# Side-chain chemistry for a minibinder against plant glycolipid transfer protein 3

The site on this target is largely helical, and it mixes leucine, methionine and aromatic side chains with charged residues and loop backbone. A binder has to cover the nonpolar surface while giving partners to any polar groups it buries.

The target is isoform 2 of glycolipid transfer protein 3 from flowering plants (Mesangiospermae), possibly a single domain of it: MRLEKMWESDPLVYSNLVEILRKEAKEGSSRKPKSCSRAALWLTRAMDFTLALLQRLVKDMSQNMEQAIEECYNLTIKPWHGWISSAAFKVALKLVPNNNTFINVLAAKDETHQMVQDDITSLISLLIPLLSQLHSILELYEVSKLKSP

The starting binder has 93 residues and three helices: LAEEAREFAEEFTAFLTALLATRLDETPDEEFRAAIRAGVRLMSAFVVFAEDEERGYTEEEEQDRGDEIADEEMEKAFARLDRYREAYERRRQ

Structure prediction before any mutation:
């Protein structure tokens, strides 16, 4: 589902999201696999995972990345995954590179670790209140508890 | 795998930029750009790792590919931010 088209001309992201959620609730389509409601929920959960991972990275840029990603997954996404999705995640987790490889791609050639940490800090500070509000909207329309099989 | 990662990265970045844009009046431009840069670099890293699984990059190729993806995605994200800023200014008038 391509949510970006619904945001392109209007910075009132939350108003547009509310209208989409309301329409799908009225139509009875909120729970469909390809609904906008489900897409917005999973992007929000992906943001939860991202926030958790970024908070770990800003504290320790040298940690084991496979373990960090697994722990962030367990905290944010795993509660909403069934056994099929959890198994797929475990396979994908084996593909996570070591820390040096991960950080070398995360930082541009002309960036220091401190510059990366500063950028991450900016994202964290902005994202925390926005995610809180986004979850409140999703809960209002009873979408926040949807799971993957 | 790499195609799915690229699709997700594009949608994630667009959503992130839209979400950050709700704070245009409250946040210095430099802070927005730093936040977008962090989000884009993270998504670019996941795309590179998915591609590496399919292609087998050297370390140098991984970094070069990561910079290439991030530069392209940042340009798109900043263009979106500019469009949101323009729309916001129109609504204030």
């Amino acid at each position: 589902m391509r949510l970006e088209k619904m945001w392109e001309s209007d910075p009132l992201v939350y108003s547009n999201l509310v209208e989409i959620l309301r329409k799908e609730a009225k139509e009875g389509s909120s729970r469909k696999p390809k609904s906008c409601s489900r897409a917005a929920l999973w992007l929000t959960r992906a943001m939860d995972f991202t926030l958790a991972l970024l908070q770990r990275l800003v504290k320790d840029m040298s940690q084991n990345m496979e373990q960090a990603i697994e722990e962030c997954y367990n905290l944010t996404i795993k509660p909403w995954h069934g056994w099929i999705s959890s198994a797929a995640f475990k396979v994908a987790l084996k593909l996570v590179p070591n820390n040096n490889t991960f950080i070398n791609v995360l930082a541009a050639k002309d960036e220091t670790h401190q510059m990366v940490q500063d950028d991450i800090t900016s994202l964290i500070s902005l994202l925390i209140p926005l995610l809180s509000q986004l979850h409140s909207i999703l809960e209002l329309y009873e979408v926040s508890k949807l799971k993957s099989p | 795998l790499a195609e799915e990662a690229r699709e997700f990265a594009e949608e994630f970045t667009a959503f992130l930029t839209a979400l950050l844009a709700t704070r245009l009046d409250e946040t210095p431009d430099e802070e927005f750009r730093a936040a977008i840069r962090a989000g884009v670099r993270l998504m670019s890293a996941f795309v590179v790792f998915a591609e590496d699984e399919e292609r087998g990059y050297t370390e140098e190729e991984e970094q070069d590919r990561g910079d290439e993806i991030a530069d392209e995605e940042m340009e798109k994200a900043f263009a979106r931010l500019d469009r949101y800023r323009e729309a916001y200014e129109r609504r204030r008038q």

All structures and outcomes here are computed rather than measured, with each effect inferred by comparing predicted interfaces. Every variant carries one substitution in the binder and is judged against the parent sequence, meaning the best design up to that point.

## The nonpolar faces of helices 1 and 2

Changing leucine 20 to glutamine is strongly disfavored by the calculation. Leu20, on helix 1, packs against target Leu126, whereas the variant cannot be placed on the target with confidence. A polar amide is probably a poor replacement for a side chain that fits closely against leucine.

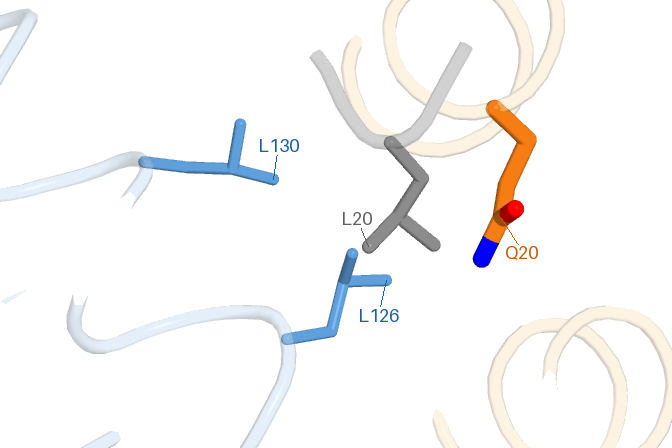
Leucine 20 to glutamine beside target Leu126 and Leu130, with the old side chain in gray, the new one in orange and target residues in blue. The close-ups each come from a single predicted structure, whose polar contacts are dashed; only those that persist from model to model count as bonds in the text.

With valine 48 to alanine, on helix 2, predicted binding is weaker. Val48 rests on target Val105, and alanine is too short to hold that contact. The binder's Arg41 and Gln63 also lose hydrogen bonds to the backbone of target Val105 and Asn104, respectively, suggesting that the valine helps seat this region.

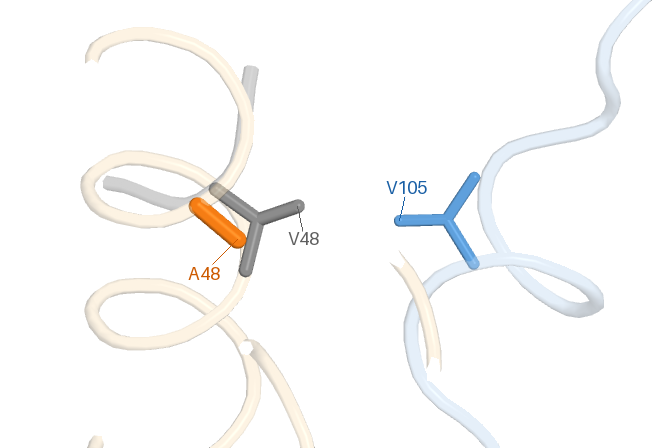
Valine 48 to alanine, shown with target Val105.

Substituting the neighboring residue, phenylalanine 49 to methionine, leaves predicted binding about the same. The ring touches target Pro97, Thr101, Phe102 and Val105, while methionine lies against Val96 and Pro97. The binder's Ala45 picks up target Phe102, so a flexible nonpolar chain and some local repacking may compensate for the ring. The parent sequence is retained.

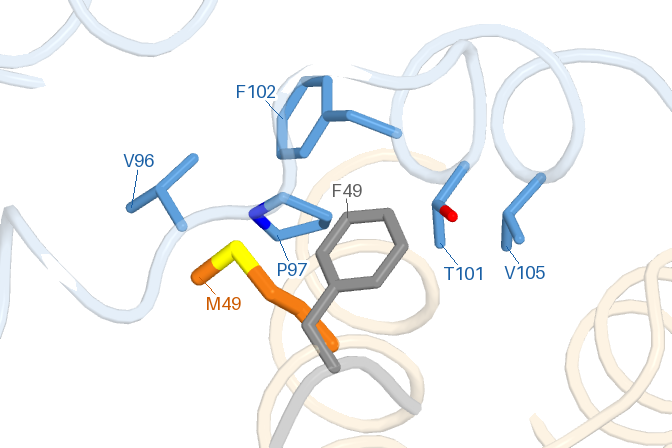
Phenylalanine 49 to methionine among target Val96, Pro97, Thr101, Phe102 and Val105.

On helix 1, phenylalanine 15 to valine is predicted to destabilize the complex. Valine keeps the ring's contacts with target Trp7, Leu43 and Met47 but does not reach Leu134, and the binder's Phe12, Leu16 and Thr22 each lose a contact. The pocket seems to need volume as well as nonpolar character.

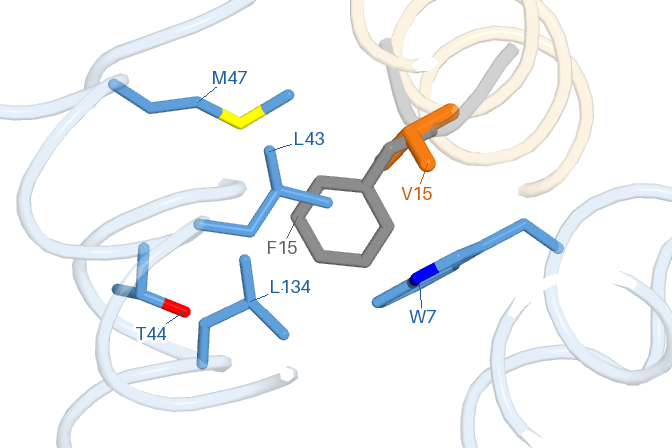
Phenylalanine 15 to valine, with target Trp7, Leu43, Thr44, Met47 and Leu134.

Leucine 20 to tryptophan makes predicted binding much weaker. Where leucine meets target Leu126, the indole spreads across Leu123, Leu126 and Leu130, so a wider contact is no guarantee of a better one. Read alongside glutamine, this suggests that the position needs both the size and the nonpolar character of leucine.

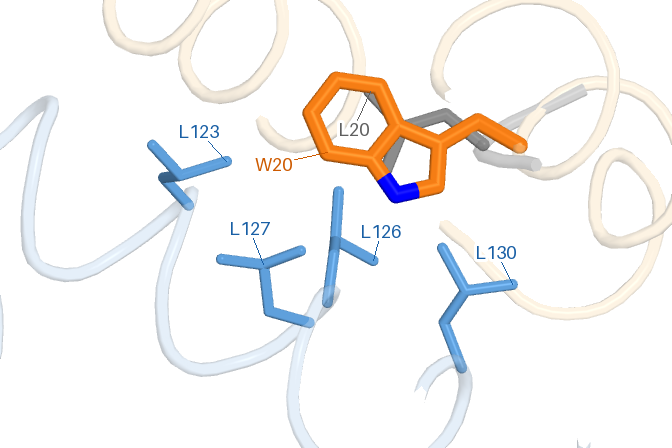
Leucine 20 to tryptophan near target Leu123, Leu126, Leu127 and Leu130.

The calculation heavily disfavors alanine 38 to tyrosine. The methyl group of Ala38, on helix 2, fits against target Asp119, Ile120 and Leu123, and with tyrosine there is no reliable model of the complex. The helices probably approach too closely here to admit a ring.

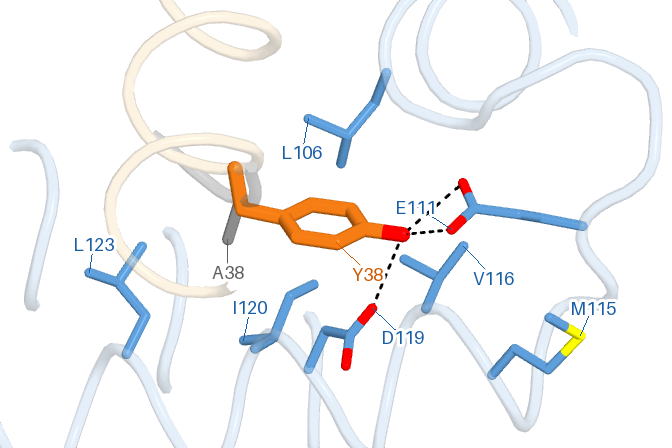
Alanine 38 to tyrosine, with target Leu106, Glu111, Met115, Val116, Asp119, Ile120 and Leu123.

## Helix 3 and the turn into helix 2

Near the end of helix 3, arginine 91 to serine has no appreciable effect on predicted binding. Arginine lies against target Leu12, while serine makes no lasting contact. That peripheral packing appears dispensable, and the parent sequence stays as it is.

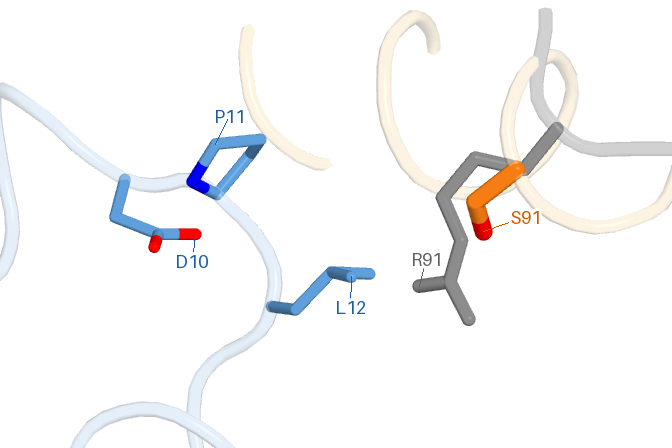
Arginine 91 to serine near target Asp10, Pro11 and Leu12.

Proline 28 to serine is favored by the calculation. Neither residue, in the loop between helices 1 and 2, stays in touch with the target, so the contacts do not explain the gain. Serine may give the backbone more freedom or help cap helix 2, though both ideas are conjecture. This variant becomes the parent sequence.

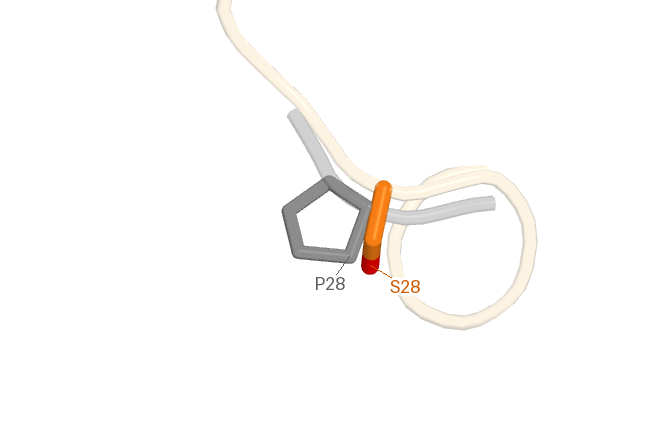
Proline 28 to serine, with no target residue close enough to be drawn.

Predicted binding is essentially unchanged by glutamate 31 to glutamine, early in helix 2. In the current parent sequence, Glu31 only grazes target Ser122, Ser125 and Leu126, and glutamine likewise brushes Ser122 and Leu126. The charge seems to matter little, and glutamate is kept.

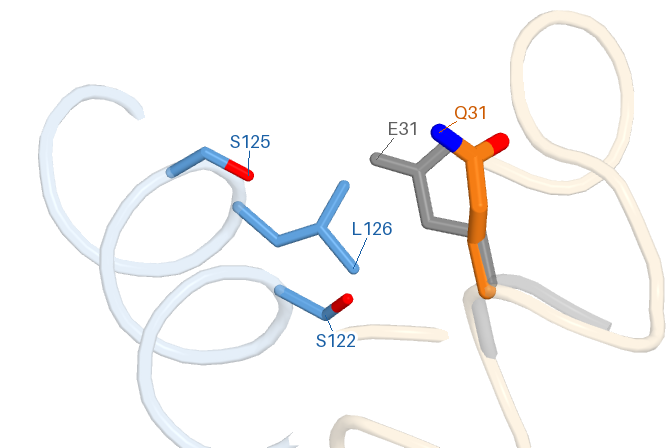
Glutamate 31 to glutamine beside target Ser122, Ser125 and Leu126.

Glutamine 63 to tryptophan, on helix 3, is disfavored by the calculation. Gln63 hydrogen-bonds to the backbone of target Asn104. Tryptophan keeps that bond, adds one to the backbone of Ala107 and packs against Asn104 and Lys109. These gains leave the outcome unexplained, although the binder's distant Ala14 loses target Glu4, which may signal a shift in docking.

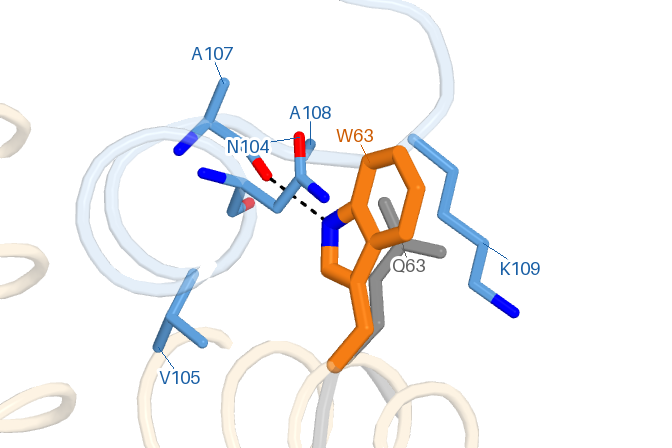
Glutamine 63 to tryptophan, with target Asn104, Val105, Ala107, Ala108 and Lys109.

## The middle of helix 2

Methionine 43 to tryptophan is predicted to stabilize the complex. Met43 scarcely reaches target Thr50, whereas tryptophan packs against target Phe49 and forms a hydrogen bond with Thr50. The indole plausibly suits this spot because it offers both an aromatic face for the phenylalanine and an NH for the threonine. The substitution joins Ser28 in the parent sequence.

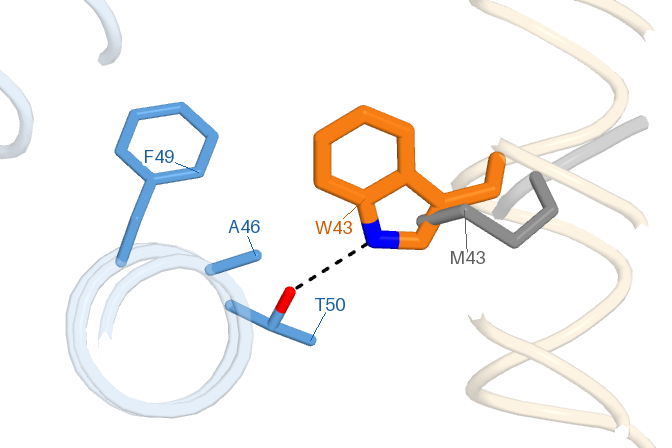
Methionine 43 to tryptophan near target Ala46, Phe49 and Thr50.

In this new background, valine 48 to alanine again gives weaker predicted binding. Firm packing on target Val105 dwindles to a glancing touch, and the binder's Leu42 loses target Phe102. The side effects differ from those seen earlier, which points to the diminished Val105 contact as the likely common cause.

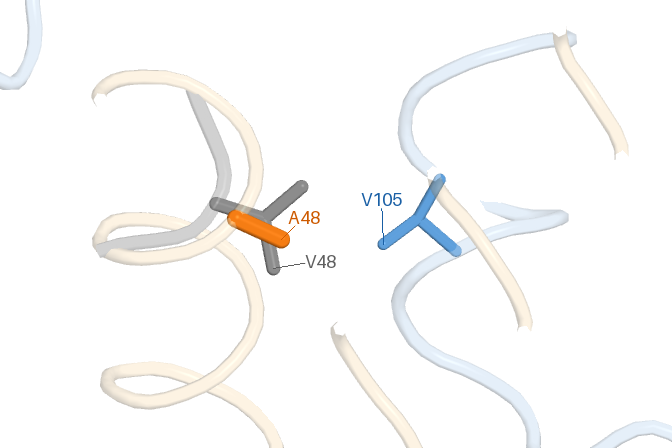
Valine 48 to alanine in the updated binder, shown with target Val105.

The calculation disfavors arginine 41 to tyrosine. Arg41 hydrogen-bonds to the backbone of target Val105 and Leu106 while packing on Leu106 and Ala108. Tyrosine packs along Leu106, Ala107 and Ala108 but makes neither bond. Backbone carbonyls at the end of a helix are natural partners for a guanidinium group, and packing alone apparently cannot replace that pairing.

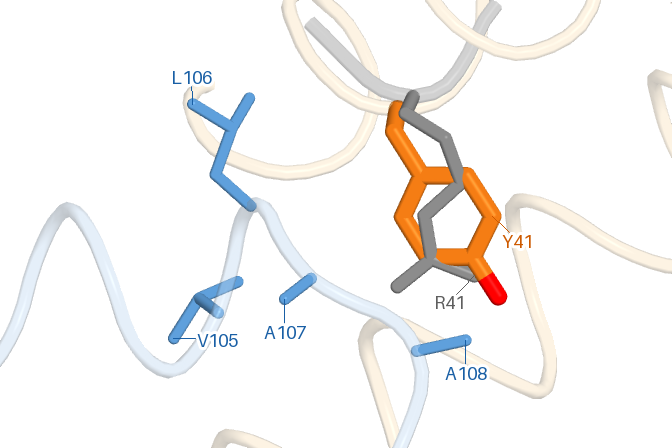
Arginine 41 to tyrosine alongside target Val105, Leu106, Ala107 and Ala108.

## The ends of helix 2 and the center of helix 1

Glutamate 31 to asparagine is neither favored nor disfavored to any clear degree. The shorter amide replaces the faint contacts of glutamate with a hydrogen bond to target Ser122. As with glutamine, the position seems indifferent to the polar group it carries, perhaps because water competes for such bonds. Glu31 remains.

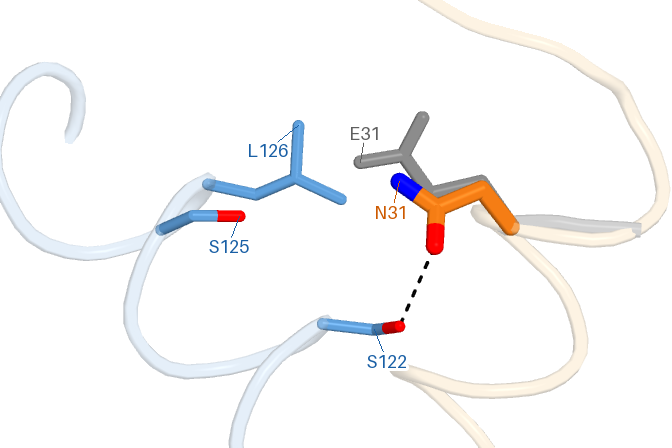
Glutamate 31 to asparagine, with target Ser122, Ser125 and Leu126.

One turn along, alanine 35 to histidine is predicted to destabilize the complex severely. Ala35 sits against target Ser122 and Leu123, and histidine extends to Leu126 as well. Meanwhile the binder's Thr27 loses target Leu126 and its Arg23 loses target Leu130, as though the ring were wedging the surfaces apart.

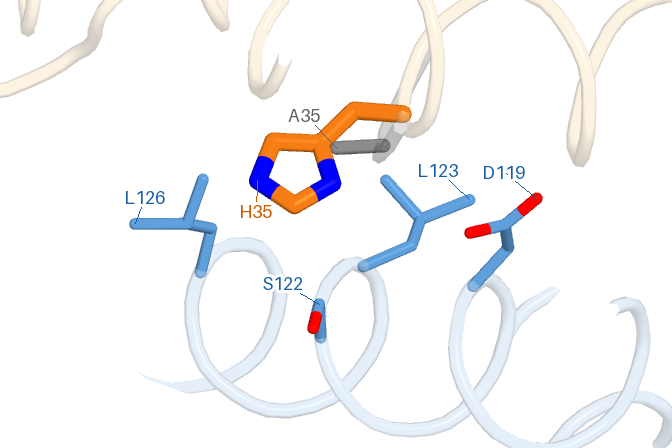
Alanine 35 to histidine near target Asp119, Ser122, Leu123 and Leu126.

At the far end of helix 2, glutamate 53 to aspartate makes little difference to predicted binding. Both acids pack against target Leu95, so chain length seems unimportant for this contact. The substitution is not carried forward.

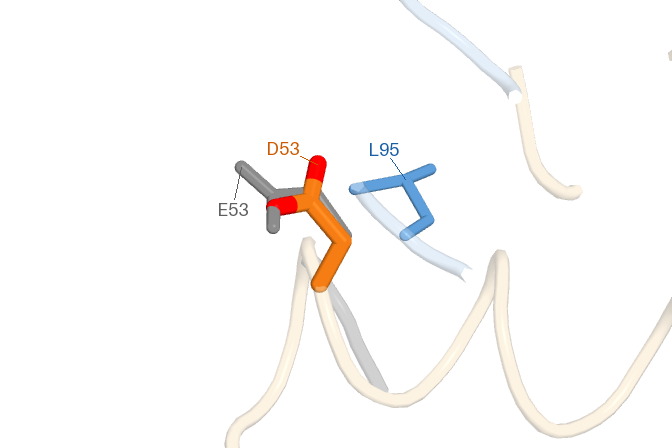
Glutamate 53 to aspartate beside target Leu95.

Predicted binding is far weaker with arginine 37 to valine. Arg37, on helix 2, packs against target Asp119 and forms a salt bridge with it, while valine only skims Glu111 and Asp119. With no other contacts changing, the likely cause is the loss of a long, positive partner for this acidic patch.

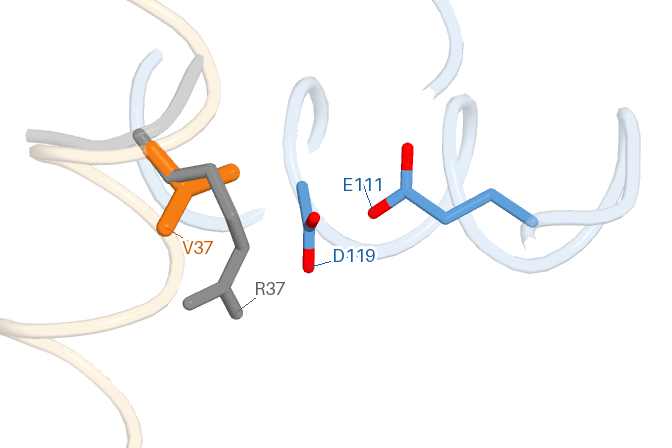
Arginine 37 to valine, with target Glu111 and Asp119.

Leucine 16 to tyrosine, on helix 1, is sharply disfavored by the calculation. Leu16 packs against both target Met47 and Leu123, but tyrosine keeps only a marginal touch on Met47, and the binder's Leu19 loses target Leu134. A rigid ring tipped with a hydroxyl probably cannot occupy this nonpolar space.

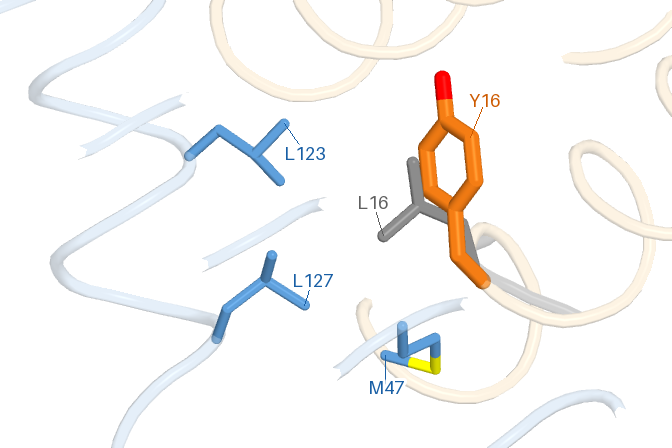
Leucine 16 to tyrosine among target Met47, Leu123 and Leu127.

## The interface as a whole

The best design combines proline 28 to serine with methionine 43 to tryptophan. Its predicted binding is much stronger than that of the starting binder, and its interface is modelled with confidence.

Its sequence is: LAEEAREFAEEFTAFLTALLATRLDETSDEEFRAAIRAGVRLWSAFVVFAEDEERGYTEEEEQDRGDEIADEEMEKAFARLDRYREAYERRRQ

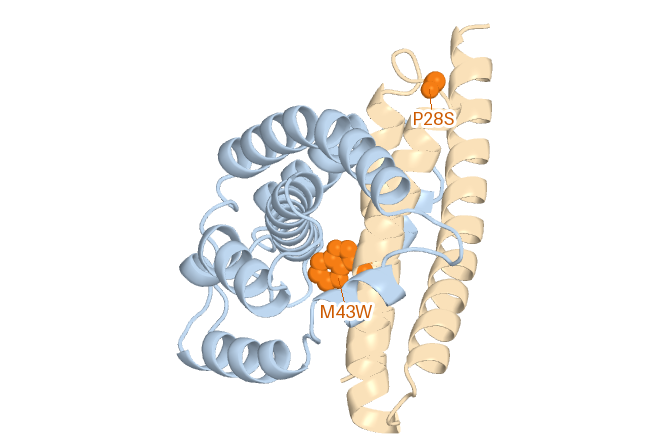
The whole final complex, with the target in pale blue, the binder in pale orange and the side chains that differ from the start as orange spheres.

The predictions favor a nonpolar core with side chains sized to each position. On helix 1, that means a large ring at position 15 for the pocket of target Trp7, Leu43, Met47 and Leu134, and leucines at 16 and 20 for target Met47, Leu123 and Leu126. On helix 2, they favor alanines at 35 and 38 against target Leu123, valine at 48 against target Val105, and tryptophan at 43 for target Phe49 and Thr50. The binder's Phe12, Leu19, Leu42 and Phe46 also line this core, but are untested.

Around the core, the predictions favor Arg37 for target Asp119, Arg41 for the backbone of target Val105 and Leu106, and glutamine over tryptophan at 63. Serine is preferred to proline at loop position 28, and binder positions 31, 49, 53 and 91 tolerate the replacements tried.

The changes to avoid, by these calculations, are new rings at binder positions 16, 20, 35 and 38, a polar group at 20, smaller side chains at 15 and 48, and loss of either Arg37 or Arg41. Added bulk is favored only at position 43, where the original side chain hardly meets the target and its replacement finds both a packing partner and a hydrogen bond.